Target, the predicted transcriptional regulator YdeE from Paenibacillus (possibly a single domain of it): MKIERISKSAVQLIGVAARTSNQAEAGPEGKISGLWGSFFQTGIMQQPAIKPDKIYGLYTDYASDVNGEYTVVLGCETAEGDASSSGDNFTKVDIPASDYLVFTTKQGPIGSVVIEAWQEIWTYFQNSIETRTYTGDFELYDAVQFDPSNAVAKIYIAVS

Starting design, a minibinder of 67 residues: STRMQILELKFVYFGPWDNKNLRILGVEARGGKSKADKAEIAALIQDFDAYEKEYKKELRRLERLLQ

Predicted complex (target, then binder):
């Protein structure tokens, strides 16, 4: 798994959101699966001021740490100052400017490589001097040529 | 559009796949040794295989419509 450090400016998203936890997602009451359906049905990618080539899976509003509740947002980046303000079904969220460690997954079935990458990330931070800020962490998916049976994703972990 | 339907298919089926993998890991974390636990894992794998088969069938159908 490849690791890079970058600085990234703030990003504004519109999308759909759900409140969940890792415990909930490990059982039959998981919400992220259904949130993907809601993302497409709500028409986020068809909005005129949207950058539809990348889909963000944002983890934010952490109740505590990785063991607590959090909000997941599936969304697309907007052009600044041009997001529809009247989208009643759209969640608007800002990812603050931050430094990130960027973890690039292995290539393979997207669910497996993303889960494996998160497990490696959790282990990485147990042994690292770097400090997670929990200000917004996200998965980034390339929507242009996505093959879920053989994909790569990048996971951005906010650090100080 | 047909292109958007293909993209939706790819991402929507991603979520159910992730849920099945997480459920299998959850059963294994509980021990995974009882007859009931082993049956739950086997059922999840069968459901996943059937689900992926339907995904590939629908993907092929939509791809033909683009041609």
């Amino acid at each position: 798994m490849k690791i890079e450090r970058i600085s990234k400016s703030a990003v504004q998203l519109i999308g759909v959101a759900a409140r969940t936890s890792n415990q909930a997602e490990a059982g039959p009451e998981g919400k992220i699966s259904g949130l993907w359906g809601s993302f497409f049905q709500t028409g986020i990618m068809q909005q005129p001021a949207i950058k539809p080539d990348k889909i963000y899976g944002l983890y934010t509003d952490y109740a505590s740490d990785v063991n607590g509740e959090y909000t997941v947002v599936l969304g697309c980046e907007t052009a600044e100052g041009d997001a529809s303000s009247s989208g009643d079904n759209f969640t608007k969220v800002d990812i603050p400017a931050s430094d990130y460690l960027v973890f690039t997954t292995k290539q393979g079935p997207i669910g497996s490589v993303v889960i494996e990458a998160w497990q490696e990330i959790w282990t990485y931070f147990q042994n690292s001097i770097e400090t997670r800020t929990y200000t917004g962490d996200f998965e980034l998916y390339d929507a242009v040529q996505f093959d879920p049976s053989n994909a790569v994703a990048k996971i951005y972990i906010a650090v100080s | 559009s047909t292109r958007m339907q293909i993209l939706e298919l790819k991402f929507v089926y991603f979520g159910p796949w992730d849920n099945k993998n997480l459920r299998i890991l959850g059963v294994e974390a509980r021990g995974g040794k009882s007859k009931a636990d082993k049956a739950e894992i086997a059922a999840l794998i069968q459901d996943f295989d059937a689900y992926e088969k339907e995904y590939k069938k629908e993907l092929r159908r939509l791809e033909r419509l683009l041609q």

The binder laid its first helix across a largely hydrophobic site. Its Met4, Leu7 and Glu8 rested on the target's Phe40, while its Phe11 and Phe14 met a cluster formed by the target's Trp36, Phe40, Ile55, Ile110, Tyr141 and Phe146. Farther along, the helix passed the target's Gly111 and Ile115 and reached the loop bearing Gly27 and Pro28.

All structures and changes in binding described here came from computation, not experiment. Each mutant was built on, and compared with, the best design so far, called the template.

The first mutant changed tryptophan 17 to glutamine, asparagine 19 to arginine and, in the second helix, aspartate 47 to glutamate. Of the old residues, only Asn19 had held a steady contact, a hydrogen bond to the backbone of target Gly27. Predicted affinity rose, and the mutant became the template. Gln17 lay against target Pro109, Ile110 and Gly111, hydrogen bonding to the backbone of the last two, and binder Tyr13 gained contact with target Pro148. Arg19 only grazed target Ser33, and Glu47 made no lasting contact. An amide suits exposed backbone, so Gln17 was a plausible contributor, but the three substitutions were not separated.

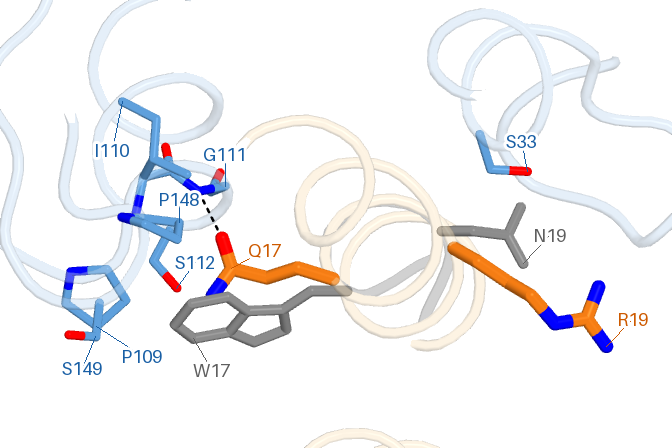
Trp17 to glutamine and Asn19 to arginine near target Ser33, Pro109, Ile110 and Gly111, with old side chains gray, new ones orange and target residues blue. Throughout, dashed lines are the polar contacts of just the one model drawn; the text follows the consensus of the predictions, so the two can differ.

Next, aspartate 18, which brushed target Ile32 and Gly111, was changed to serine. Predicted affinity rose again, and the substitution was kept. Ser18 itself scarcely reached target Gly111 and Ile115, but binder Phe14 settled against Gly111 and Val114, and binder Arg19 against Ser33, while binder Asn21 left Ile115. Removing a charge from beside nonpolar groups may have let the helix seat better.

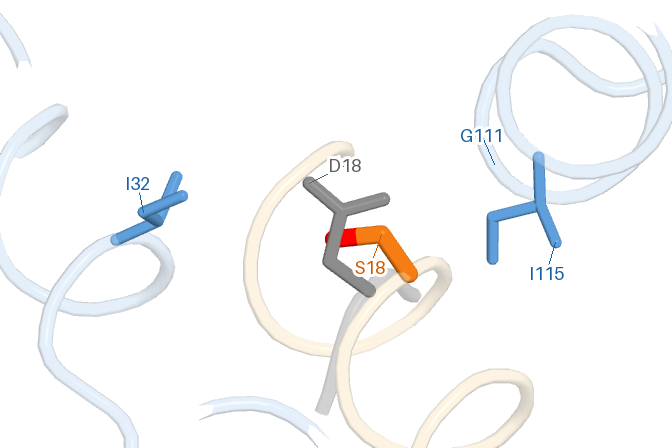
Asp18 to serine, with target Ile32, Gly111 and Ile115.

Arginine 23, which lay against target Gly27 and Pro28, was changed to proline. Predicted affinity fell steeply, and the mutant was discarded. No reliable binding pose emerged. Proline lacks the backbone amide hydrogen that a helix needs, so distortion of the binding helix was the likely cause.

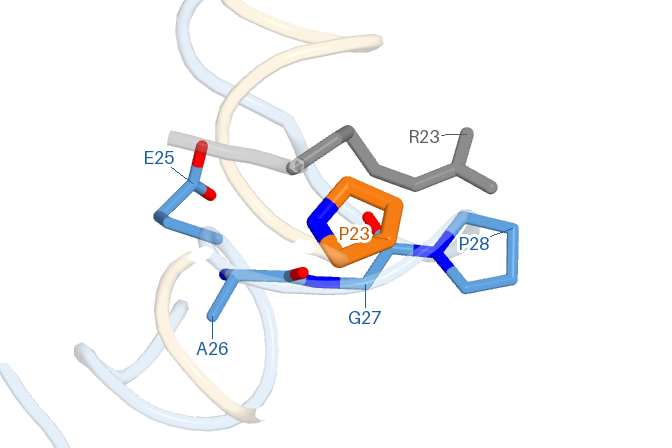
Arg23 to proline, overlaid on the template's pose beside target Ala26, Gly27 and Pro28.

Proline 16, in the middle of the same helix and in marginal contact with target Ser33, was changed to alanine. The result was a large rise in predicted affinity, and this mutant became the template. Ala16 touched Ser33 just as lightly. Elsewhere binder Phe14 gained target Phe146 and lost Val114, while binder Phe11 and Val12 each lost a contact. The benefit probably came from restoring regular backbone hydrogen bonding in the helix that presented the whole interface.

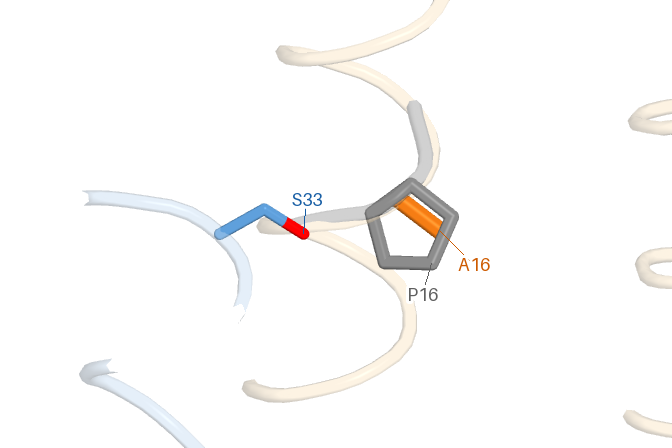
Pro16 to alanine, with target Ser33.

A triple mutant changed glutamate 8 to isoleucine, glycine 15 to aspartate and glutamine 17 to tyrosine. Glu8 had touched target Phe40 and hydrogen bonded to Gln41, the backbone of Gly15 had bonded to target Ser33, and Gln17 to the backbone of target Ile110 and Gly111. Predicted affinity dropped sharply, so the template stood. Ile8 kept only Phe40, Asp15 bonded to Ser33 and pressed against Trp36, and Tyr17 traded the backbone bonds for one to Ser112. Binder Met4 and Leu22 both lost packing. A charged side chain in place of glycine may have wedged the helix away, although no single substitution could be blamed.

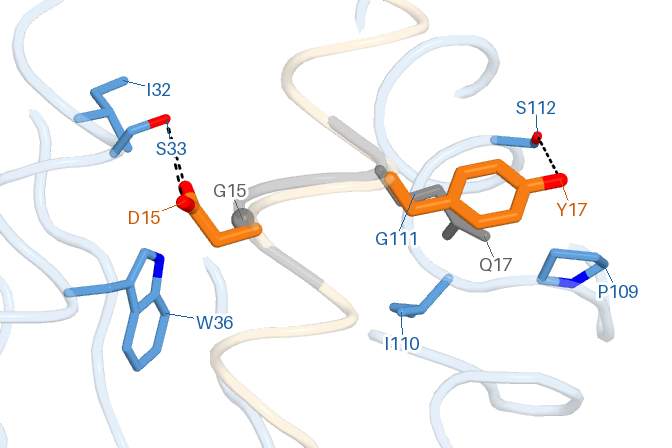
Gly15 to aspartate and Gln17 to tyrosine, with target Ser33, Trp36 and Pro109 to Ser112.

Glutamate 8, with its contacts to target Phe40 and Gln41, was then changed to serine alone. Predicted affinity held steady, and the template was retained. Ser8 still touched Phe40 but made no bond to Gln41. That bond was apparently worth little, as is common where water competes for the same groups.

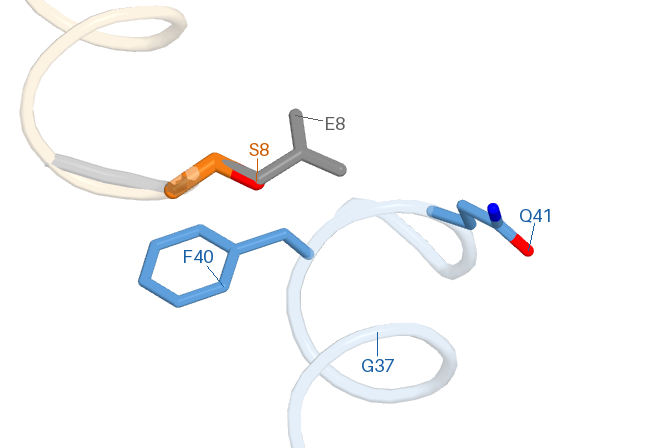
Glu8 to serine, with target Gly37, Phe40 and Gln41.

Another mutant combined phenylalanine 11 to glutamine, phenylalanine 14 to leucine and leucine 25 to methionine. The two rings had together covered the target's hydrophobic cluster, whereas Leu25 only skimmed target Ile115 and Gln119. The fall in predicted affinity was large, and the mutant was set aside. It could not be placed on the target with confidence. Losing both rings, one to a polar amide, probably dismantled the core of the interface, though the individual costs were unresolved.

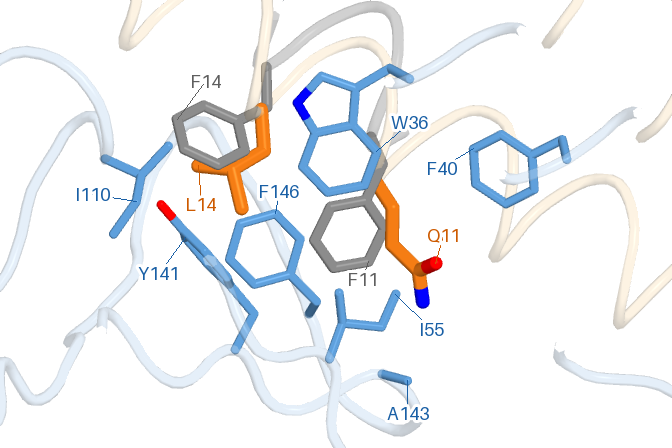
Phe11 to glutamine and Phe14 to leucine, among target Trp36, Phe40, Ile55, Ile110, Tyr141 and Phe146.

Phenylalanine 14, nestled against target Trp36, Ile110, Gly111, Tyr141 and Phe146, was changed to tyrosine. Predicted affinity was essentially unchanged, and Phe14 stayed. Tyr14 preserved this packing and added a hydrogen bond to Tyr141. The new bond may only have repaid the cost of stripping water from the hydroxyl.

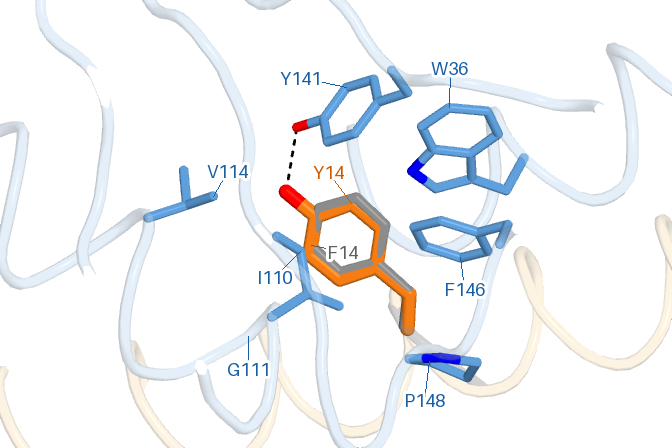
Phe14 to tyrosine, with target Trp36, Ile110, Tyr141 and Phe146.

Arginine 23, beside target Gly27 and Pro28, was changed to glutamine. This left both predicted affinity and the template as they were. Gln23 reached only Gly27, suggesting that neither the positive charge nor the Pro28 contact mattered much.

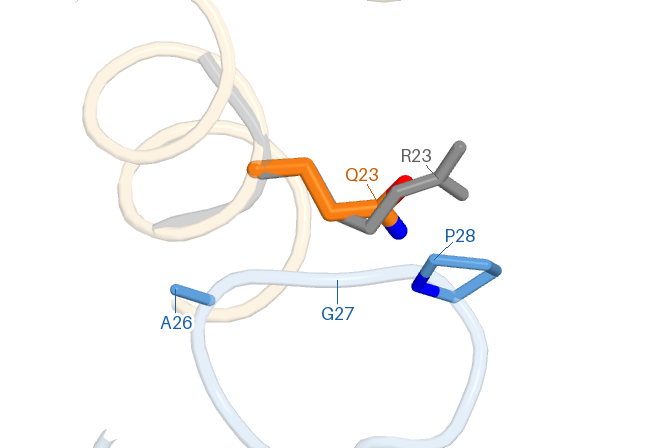
Arg23 to glutamine, with target Ala26, Gly27 and Pro28.

At the same loop contact, arginine 23 was also changed to tryptophan. Predicted affinity did not shift appreciably, and arginine remained. Trp23 lay against both target Gly27 and Pro28. Tolerance of such different side chains supported the idea that proline had done its damage through the backbone.

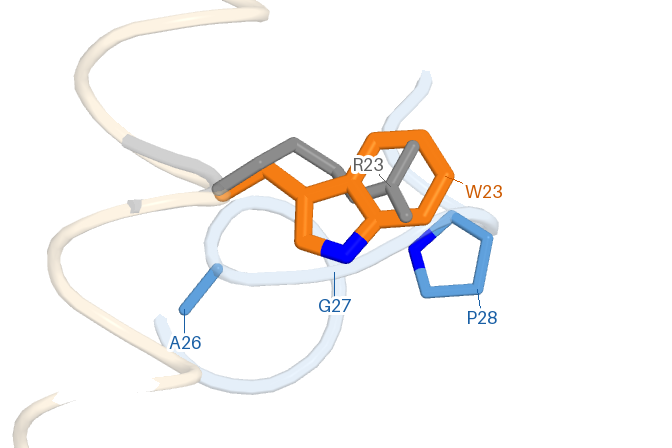
Arg23 to tryptophan, with target Ala26, Gly27 and Pro28.

Valine 12, in slight contact with target Trp36 and Gly37, was changed to asparagine. Predicted affinity stayed level, and the substitution was not adopted. Asn12 hydrogen bonded to the backbone of Gly37, but at the rim of the site this probably just replaced a bond to water.

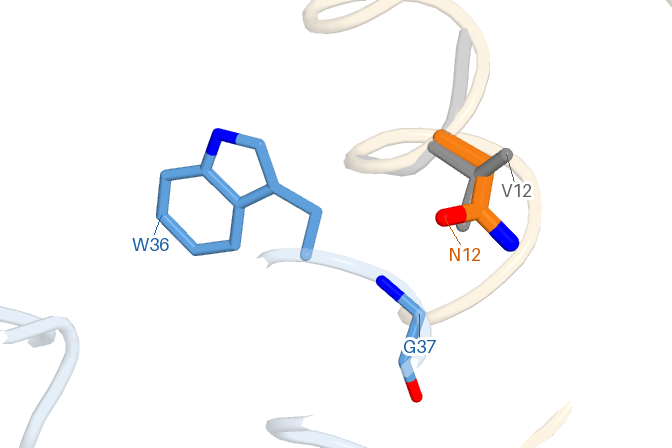
Val12 to asparagine, with target Trp36 and Gly37.

Phenylalanine 11 was changed to leucine. Its ring had contacted target Trp36, Phe40, Ile55, Tyr141 and Phe146. Predicted affinity fell a long way, and the template was kept. Leu11 no longer reached Ile55 or Tyr141. Binder Val12 gained target Trp36, but binder Leu7 lost target Met45 and the Gly15 bond to target Ser33 disappeared. Hydrophobicity alone was evidently insufficient: the pocket seemed to need the reach and flat shape of the ring.

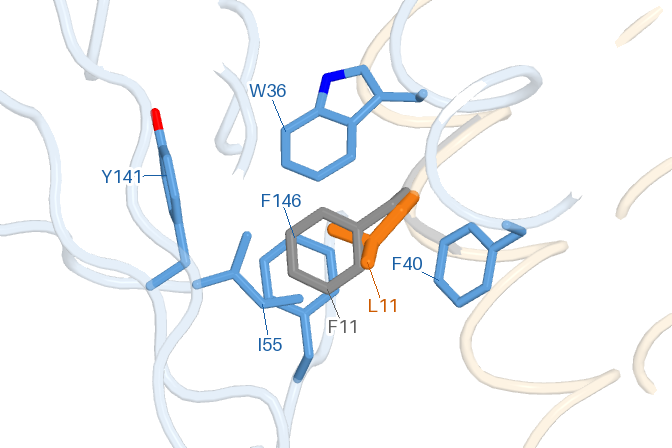
Phe11 to leucine, with target Trp36, Phe40, Ile55, Tyr141 and Phe146.

Asparagine 21, hydrogen bonded to target Ser112 and the backbone of Gly111, was changed to methionine. Predicted affinity fell, so Asn21 was retained. Met21 packed against Gly111, Ser112 and Ile115 but formed neither bond. Binder Gln17 also lost its hold on Gly111, and Gly15 its bond to target Ser33, although binder Arg19 gained a bond to the backbone of target Pro28. Nonpolar contact appeared to be a poor replacement for the polar network at the start of this target helix.

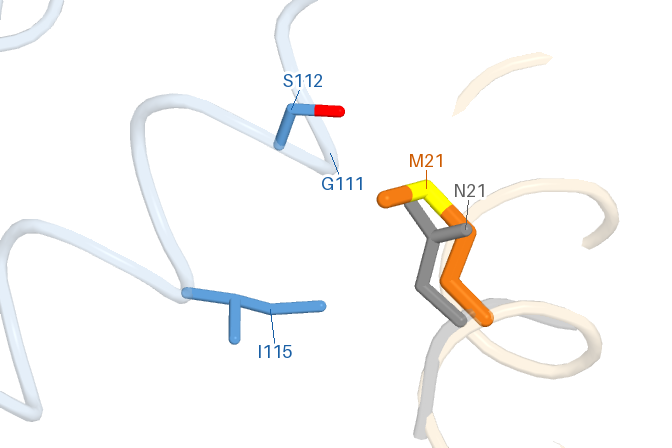
Asn21 to methionine, with target Gly111, Ser112 and Ile115.

Lysine 10 was changed to isoleucine. The lysine had lain along target Phe146 and Pro148 and hydrogen bonded to the Phe146 backbone. A fall in predicted affinity followed, and the mutant was dropped. Ile10 touched both residues but could not make the bond, and binder Phe14 lost Phe146. Lysine probably suited this loop by offering both a hydrocarbon stem and a donor at its tip.

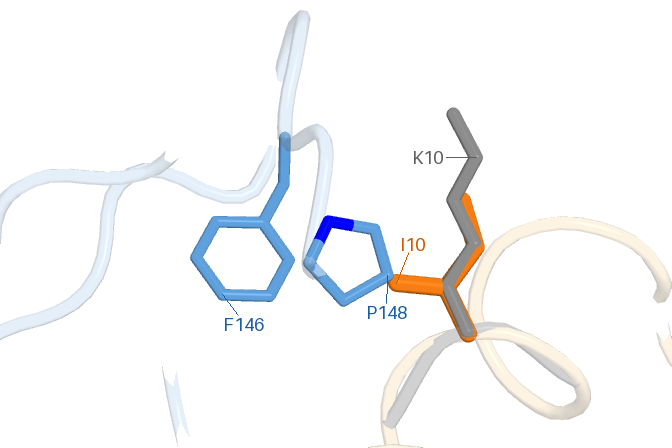
Lys10 to isoleucine, with target Phe146 and Pro148.

One mutant joined glutamate 8 to tyrosine, phenylalanine 11 to tyrosine and leucine 25 to alanine. Glu8 had met target Phe40 and Gln41, Phe11 had filled the hydrophobic pocket, and Leu25 had grazed target Ile115 and Gln119. Predicted affinity declined, leaving the template in place. Both tyrosines kept their predecessors' contacts, and Tyr11 added a bond to the backbone of target Asp142, while Ala25 had no stable contact. The contacts did not readily explain the loss. Burying a hydroxyl at position 11 was one possible cost, but was not tested alone.

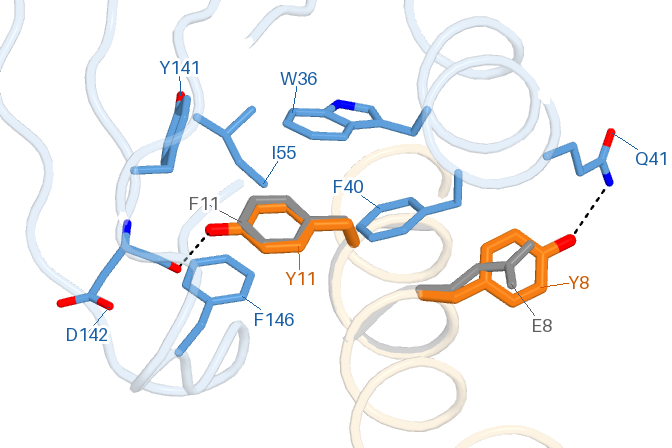
Glu8 and Phe11 to tyrosine, with target Trp36, Phe40, Gln41, Tyr141 and Asp142.

Glutamine 17, which touched target Pro109 and bonded to the backbone of Ile110 and Gly111, was changed to glutamate. There was no clear change in predicted affinity, and glutamine was kept. Glu17 held only Gly111, by packing and a hydrogen bond, while binder Val12 gained target Trp36. A carboxylate can accept bonds from backbone amides at the start of a helix, which may explain why it served as well.

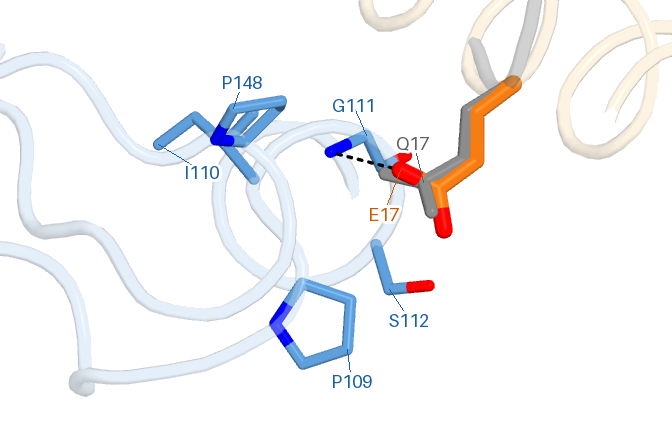
Gln17 to glutamate, with target Pro109 to Ser112.

Alanine 16, at the fringe of target Ser33, was changed to isoleucine. Predicted affinity was unaffected, and the template stood. Ile16 made the same slight contact, consistent with the earlier gain having come from removing proline rather than from alanine in particular.

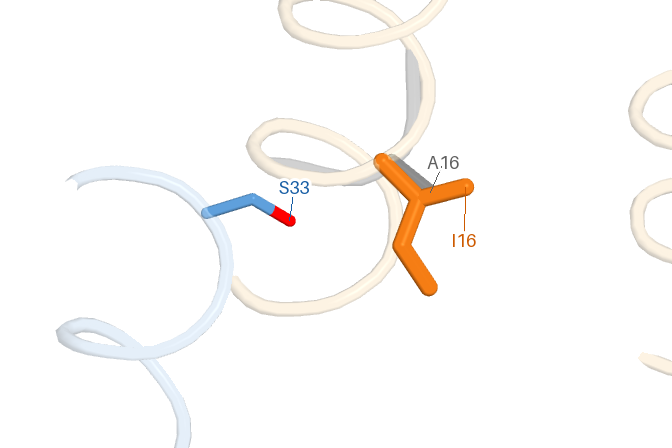
Ala16 to isoleucine, with target Ser33.

A further mutant changed alanine 16 to lysine, serine 18 to threonine and arginine 19 to asparagine. Ala16 and Arg19 had flanked target Ser33, and Ser18 had lightly touched target Gly111 and Ile115. Predicted affinity remained about the same, and none of these substitutions was carried forward. Lys16 and Asn19 reproduced the old contacts, and Thr18 packed against Ile115. Unless opposing effects cancelled, positions 16 and 19 were permissive, and either small hydroxyl side chain served at 18.

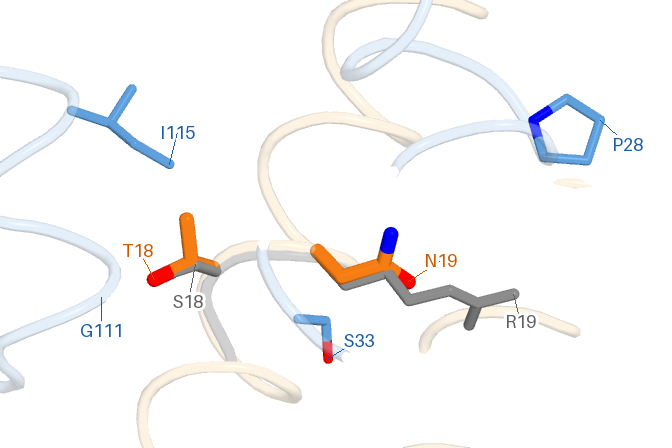
Ser18 to threonine and Arg19 to asparagine, with target Pro28, Ser33, Gly111 and Ile115.

The best design was the template that carried Ala16, Gln17, Ser18, Arg19 and Glu47. Its predicted affinity was far above that of the starting design, and its interface was modelled with confidence.

Final design: STRMQILELKFVYFGAQSRKNLRILGVEARGGKSKADKAEIAALIQEFDAYEKEYKKELRRLERLLQ

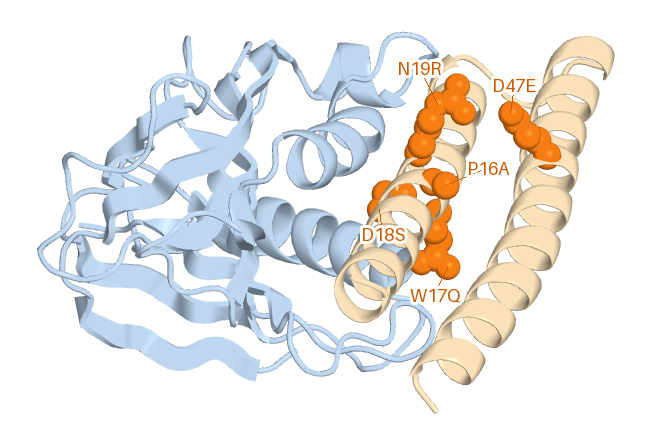
The final complex, with the target pale blue, the binder pale orange and the side chains that differ from the start as orange spheres.

For this target, the predictions favored a regular helix with two aromatic anchors: phenylalanine at binder position 11, reaching target Ile55 and Tyr141, and phenylalanine or tyrosine at 14, between target Trp36, Ile110 and Phe146. Binder Met4, Leu7 and Leu22 extended the packing, though they were never varied. Around this core, the preferred polar residues paired with target backbone: lysine at 10 for Phe146, glutamine or glutamate at 17 and asparagine at 21 for Gly111 and its neighbors. Position 18 did better with a small, neutral side chain than with aspartate, and glycine remained the cautious choice at 15.

Binder positions 8, 12, 16, 19 and 23 tolerated some variety, and an added hydrogen bond at 12 or 14 brought no predicted gain. The predictions argued against proline within the binding helix, a smaller side chain at 11, and hydrophobic replacements for the hydrogen bonding residues at 10 and 21.